Researcher: The target is the immunity protein Imm1 from Actinomycetes, possibly just one domain of it. Its sequence is: MQALSSGEDVMWTAGGAWRADGEDLADGEVDAWLGGISAALNDCGVELHLATVTGPFDEDSAGYALAVNGTPRYLYMYAADEPKVPATEDPWMECSIAPAAEVNRLLEVAGSSRRLALFWPGGNDGFSVLGEESVLRRAGERGLTSGSWDCVIP

The starting design is a 65-residue minibinder: SMEELIKFIEDMLKKSKGFSEEEIEKILKLAKKRYENGEINEGDHKYDAIFIILEYLEEEEKKEQ

Structure prediction before any mutation:
């Protein structure tokens, strides 16, 4: 969906929330996920520079690696004895939590009060929300995340 | 349907025990308004529920400033 009109504070638009399904992210979509957030992060004082180091399905790939602001890192590697099998038991978590944590570190350095939160309202269907940390933490304090949904601010 | 969305949100808020009856009524009013305006994600009420609740909490925080 297209972003809503400027100045409108809506939580379900492309300007405030982005799909982050862990299976899709582990299949090489972390660059697209963070790229989709890039304009909103710039408005918060974070200039995001992404480069795919190796895609998980590239020929002879050792895993999935991405550079965020010039720092290359494997999100996961393949097992040494099994081609195309992640060495980690939870590549979905490694492809969602670690990049969001890096974004939040950059937001903190930039002095922003906003954070990227990850929501899993059931199963592997996930999405991310860029919102005021105080609002996101208040939702957790009200029991919203502990009762029915998983939510983290990495 | 609107009825399904409203029921889902109401059940979730009551289970959380973190929202008063007055707050639940305000949140359900926001849900009805968004539904009537067509501002609901196709096919999955759980995404709409969290967006509506976060919108309510943000609006309440703005009033406290």

Where does it sit?

Modeller: Mainly through its third helix, it covers the target's aromatic F119, F127 and W149 and a helical stretch carrying V135, R138, A139 and R142. All structures and outcomes here are computational estimates, not measurements.

Researcher: Each candidate alters the parent sequence, meaning the best binder so far, and is compared with it. What does L57D do? This third-helix leucine rests on target R138 and A139.

Modeller: Predicted binding is reduced. Aspartate forms salt bridges with target R138 and R142 but leaves A139, suggesting that charge pairing cannot replace the nonpolar fit.

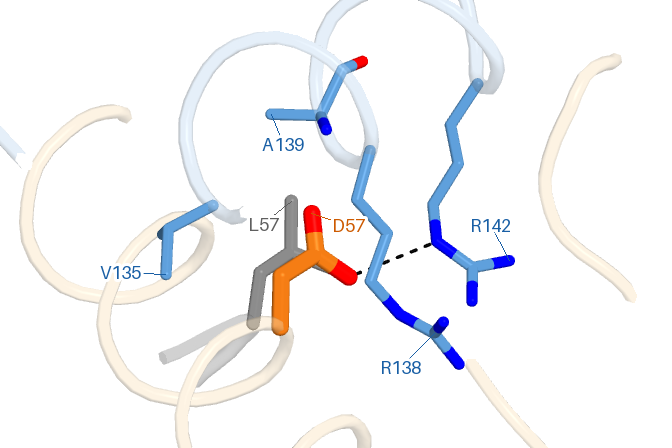
L57D near target R138, A139 and R142, with the old side chain gray, the new one orange and target residues blue. These views use one predicted model apiece and draw its polar contacts as dashes; the text follows the consensus of the predictions, so the two can differ.

Researcher: And E39N, at a loop glutamate touching target W12?

Modeller: It is predicted to be tolerated, and the parent sequence stays. Both this position and binder R34 lose contact with target W12, so those contacts seem dispensable.

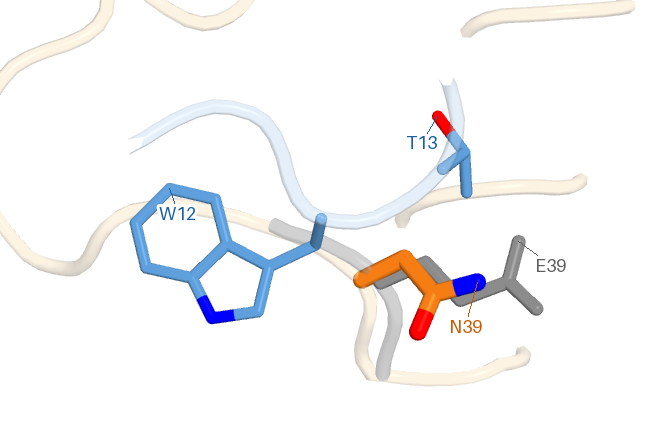
E39N near target W12 and T13.

Researcher: What about M12H+F19E+L54M+E58W? Binder M12 meets target L144, S148 and W149, while binder F19, L54 and E58 meet target R142, F119/L136 and V135, respectively.

Modeller: A large loss is predicted, with no reliable placement of the binder. Making nonpolar positions 12 and 19 polar may contribute, but no replacement is isolated.

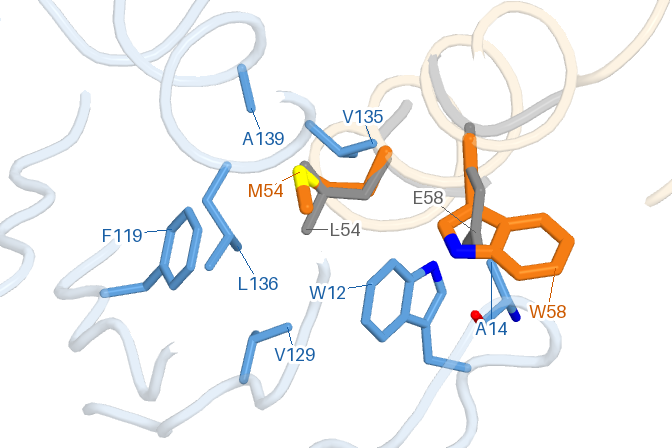
L54M and E58W near target F119, V135 and L136.

Researcher: Consider E23A+E39Q+A49V+I50F. Binder E23 pairs with target R142, E39 touches target W12, A49 has no lasting partner, and I50 lies against target F119, F127 and W149.

Modeller: This is computed to be strongly unfavorable, leaving the bound arrangement uncertain. Crowding at 50 or removal of the salt bridge could be responsible.

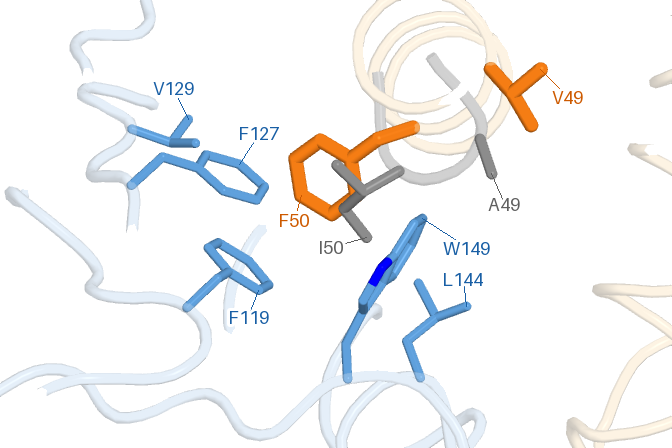
I50F and A49V near target F119, F127 and W149.

Researcher: How does K46A+E58I fare? In the third helix, K46 touches target P121 and W149 and pairs with D125, while binder E58 meets target V135.

Modeller: It is predicted to be damaging. The binder shifts, with isoleucine reaching target V10, W12 and V135 and alanine keeping only P121. The lost salt bridge may outweigh the added contacts.

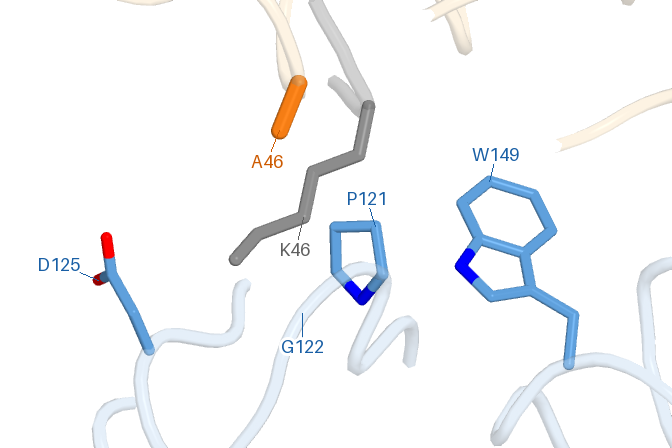
K46A near target P121, D125 and W149.

Researcher: And S16A+I50V? First-helix S16 touches target G143, and I50 sits on the target's aromatic patch.

Modeller: Predicted binding is improved, making this the parent sequence. Alanine adds target L144, while valine keeps the patch and adds target W120. Small nonpolar side chains may fit more closely, though either replacement could carry the gain.

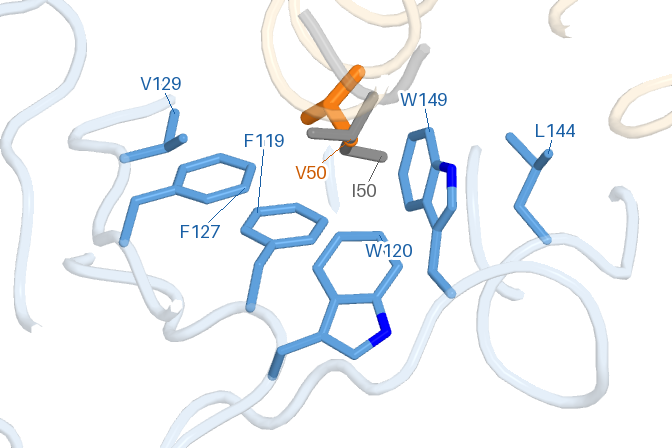
I50V near target F119, W120, F127 and W149.

Researcher: Take N41A+D44R+I53W+L57I. In the binder's loop, N41 hydrogen-bonds to the target's M11 backbone and touches its W12, and D44 lies near like-charged target D125. Binder I53 meets target L144 and W149; L57 meets target R138, A139 and R142.

Modeller: The predicted loss is large. Alanine disengages, arginine only grazes the target, and isoleucine trades target R142 for V135. Tryptophan spreads onto target A139, R142 and G143 while binder A16 loses its contacts, possibly through crowding.

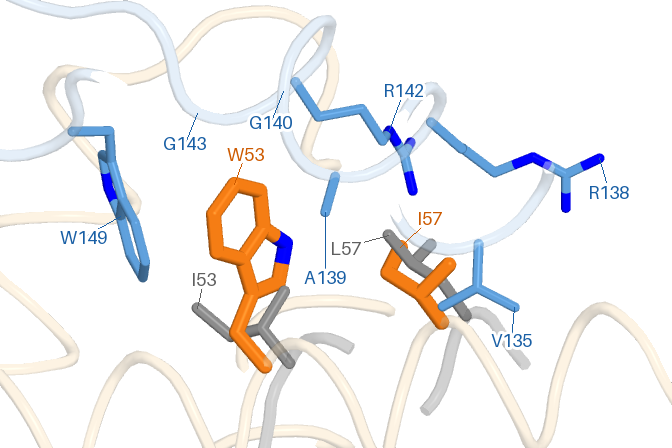
L57I and I53W near target A139, R142, G143 and W149.

Researcher: What of V50Y, at the valine against the target's aromatic patch?

Modeller: It is computed to be unfavorable. Tyrosine touches the same residues, but binder M12 loses a backbone hydrogen bond to target S148. The ring may be too bulky here.

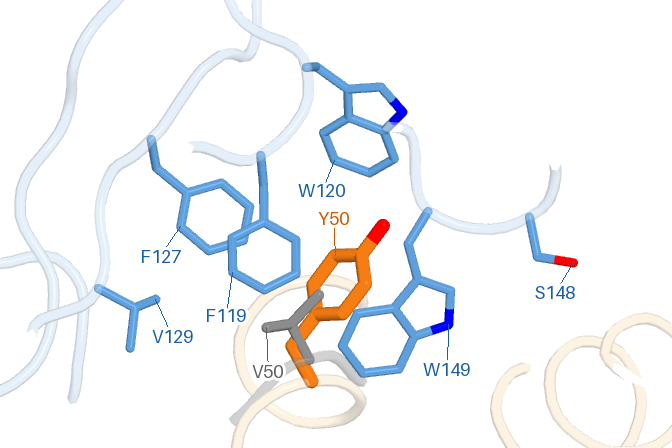
V50Y near target F119, F127, S148 and W149.

Researcher: And E61I? This glutamate, late in the third helix, hydrogen-bonds to target S134.

Modeller: That brings a predicted gain and is carried forward. Isoleucine lies against target S134, V135 and R138, where nonpolar contact is probably worth more than an exposed hydrogen bond.

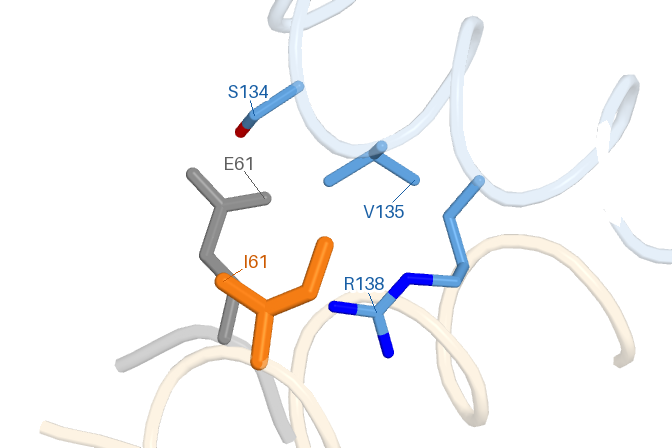
E61I near target S134, V135 and R138.

Researcher: What happens with F51L? The third-helix ring touches target V10, M11, T13, A17 and F127.

Modeller: Predicted binding is essentially unchanged, so F51 stays. Leucine meets target W12 and A17, and binder L54 picks up target L136. A ring appears optional.

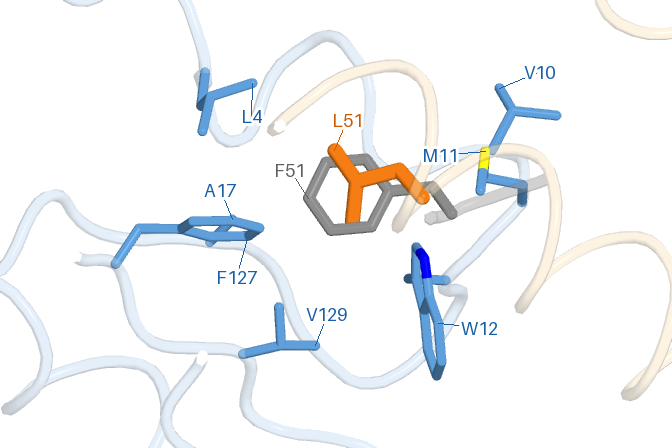
F51L near target V10, W12, A17 and F127.

Researcher: And E58R, where glutamate leans on target V135?

Modeller: The charge reversal is predicted to be tolerated but is not retained. Arginine also touches target V135, perhaps through its carbon chain, which would make charge secondary.

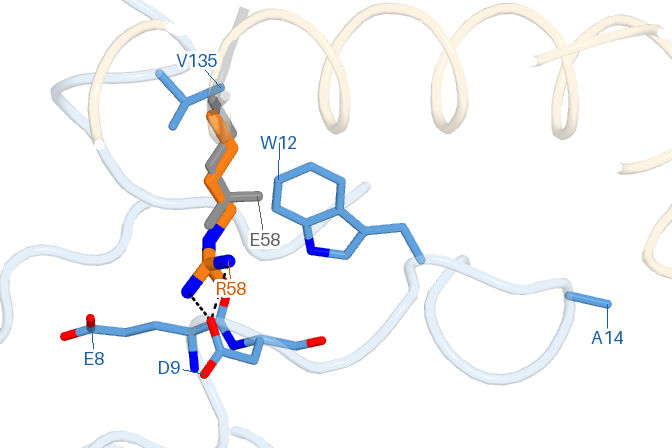
E58R near target V135.

Researcher: How about L57M, at the leucine on target R138 and A139?

Modeller: A loss is predicted. Methionine keeps target R138 but misses A139. Despite contacts gained elsewhere, leucine's branched shape seems better suited.

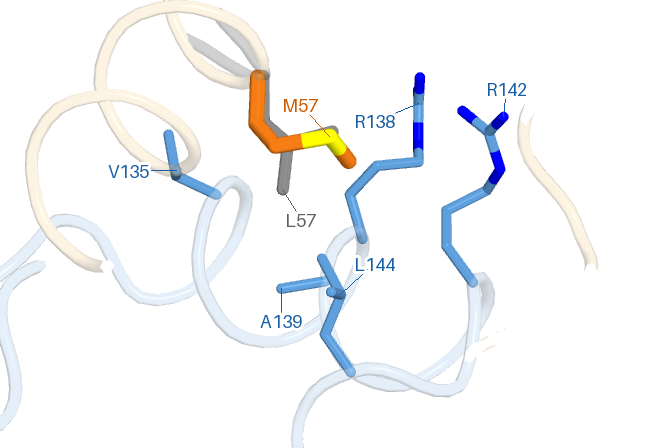
L57M near target R138 and A139.

Researcher: Consider K46R+Y47M+D48Y+E60L, all in the third helix. Y47 touches target F127, and the others have no stable partner in this parent sequence.

Modeller: The set is predicted to be advantageous and joins the parent sequence. Arginine meets target W120 and pairs with D125, methionine keeps F127, tyrosine reaches M1 and V10, and leucine skims R138 and R142. Binder D44 also pairs with target R19. The wider interface probably helps, though individual contributions are unresolved.

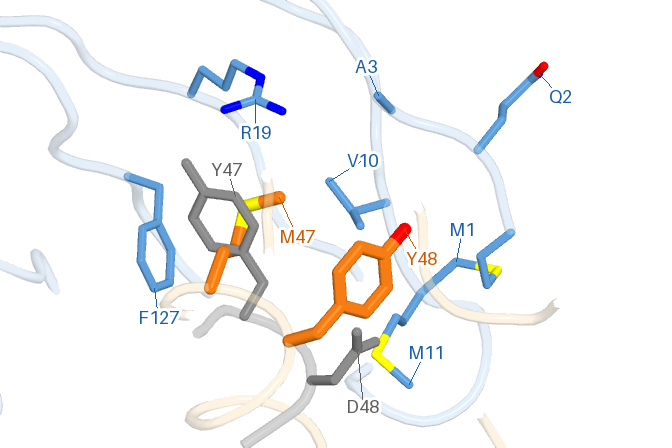
Y47M and D48Y near target M1, V10 and F127.

Researcher: What does D11E+I53V+L57A+L60V do? Binder D11 and L60 only brush the target, I53 touches target W149, and L57 covers target R138 and A139.

Modeller: Predicted binding is sharply reduced. The binder moves, alanine keeps only target A139, positions 53 and 54 lose target W149, and positions 11 and 60 contribute little contact. The shorter side chains plausibly leave the interface underfilled.

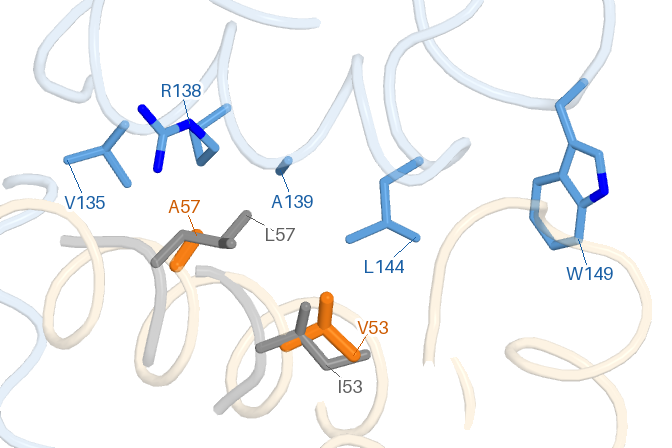
L57A and I53V near target R138, A139 and W149.

Researcher: And D11N+E23D+R46P+E58D? Binder D11 grazes target S148, E23 pairs with target R142, R46 engages target W120 and D125, and E58 touches target V135.

Modeller: This candidate is computed to be unfavorable. D58 keeps target V135, but N11 disengages and both salt bridges disappear. Their loss may explain it, and proline could also disturb the helix.

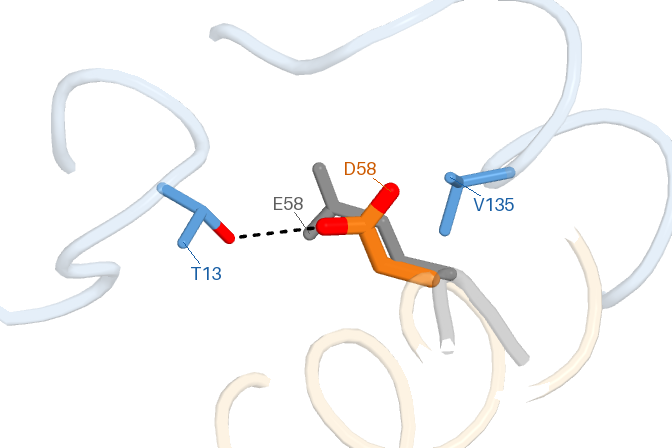
E58D near target T13 and V135.

Researcher: What about F19L+R46N+E55N+L57D? Loop residue F19 meets target R142 and L144, and E55 brushes target T13. Binder R46 and L57 hold target W120/D125 and R138/A139, respectively.

Modeller: It is predicted to be severely damaging, and no dependable complex emerges. L57D is already unfavorable alone in the starting design, and losing arginine's charge may compound that.

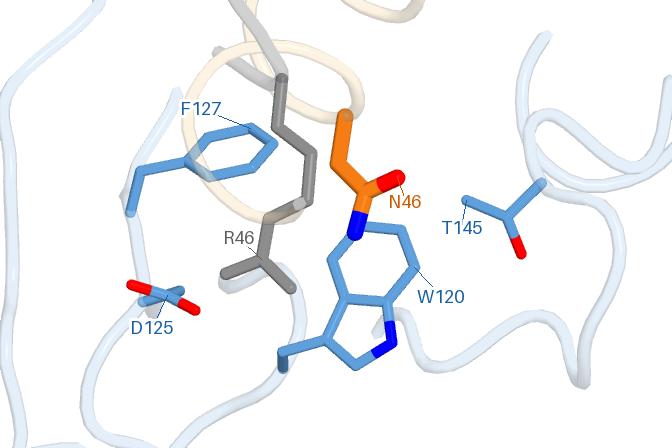
R46N near target W120 and D125.

Researcher: And L57F+L60E? L57 rests on target R138 and A139, while L60 skims target R138 and R142.

Modeller: Predicted binding is reduced. Phenylalanine adds target R142 and L144, and glutamate finds no lasting partner. The contacts do not readily explain this loss.

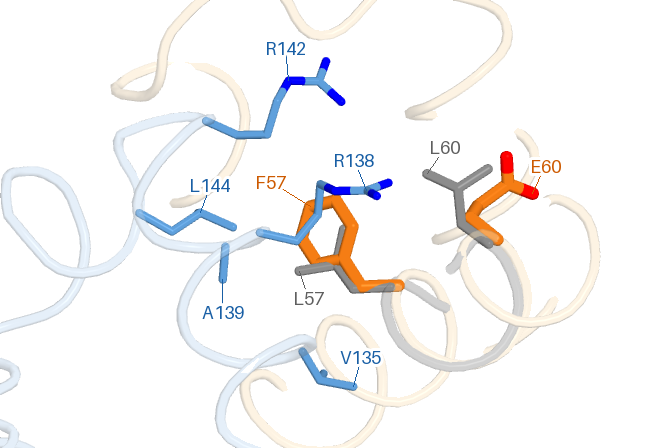
L57F and L60E near target R138, A139, R142 and L144.

Researcher: How does A16S+F19L+M47W+L57G fare? Binder A16 and F19 cover the target's R142 to L144 stretch, M47 meets target F127, and L57 meets target R138 and A139.

Modeller: It is computed to be highly unfavorable, with the binder's position unresolved. Glycine removes a side chain and tends to weaken helices, but the other replacements may share the blame.

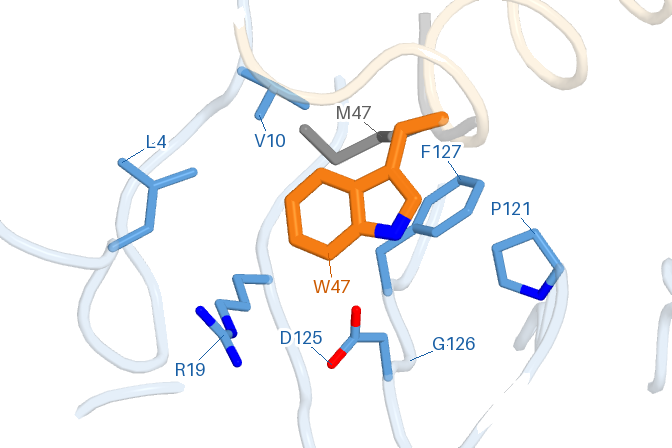
M47W near target P121, D125 and F127.

Researcher: And D44Y+I61V? Loop residue D44 pairs with target R19, and I61 touches target V135 and R138.

Modeller: The result is a predicted loss. Tyrosine hydrogen-bonds to the target backbone at Q2 and L4 and rests on L4, while valine keeps isoleucine's partners. The missing salt bridge or valine's smaller surface could account for it.

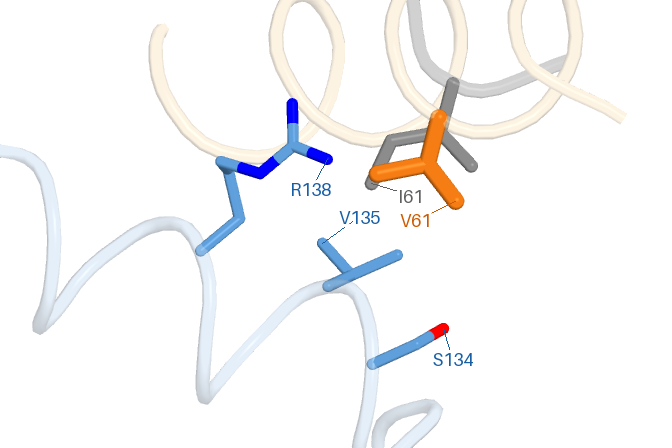
I61V near target S134, V135 and R138.

Researcher: Which design is best overall?

Modeller: The one carrying S16A+K46R+Y47M+D48Y+I50V+E60L+E61I. Its predicted binding is greatly improved over the start, and its interface is modelled with confidence. Its sequence is: SMEELIKFIEDMLKKAKGFSEEEIEKILKLAKKRYENGEINEGDHRMYAVFIILEYLEELIKKEQ

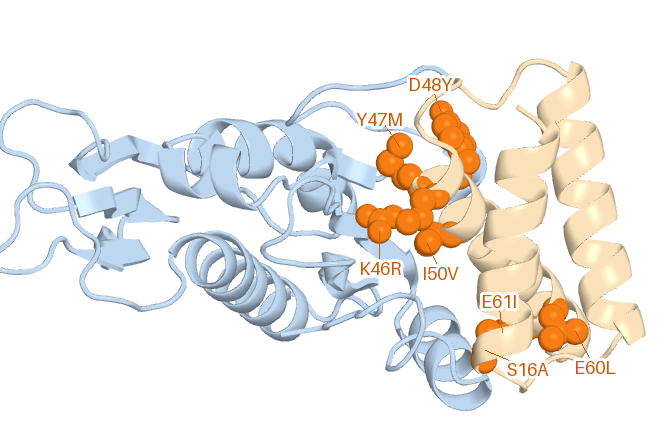
The final complex, with the target pale blue, the binder pale orange and side chains that differ from the start as orange spheres.

Researcher: What does this target want from a binder?

Modeller: The predictions favor a largely nonpolar third-helix face: compact valine at 50 against the target's aromatic patch, I53 and L54 on target W149, leucine at 57 on target R138 and A139, and isoleucine at 61 beside target V135. Binder M12, A16 and F19 extend that face around target L144 and W149.

Around it, they favor salt bridges from binder E23, D44, R46 and E64 to target R142, R19, D125 and R138, respectively, along with binder M47 and Y48, though none is tested alone. Binder positions 39, 51 and 58 allow some variation. The predictions argue against a bulky ring at 50, against replacing leucine at 57, and against combinations that shrink the nonpolar face or remove the positive charge at 46.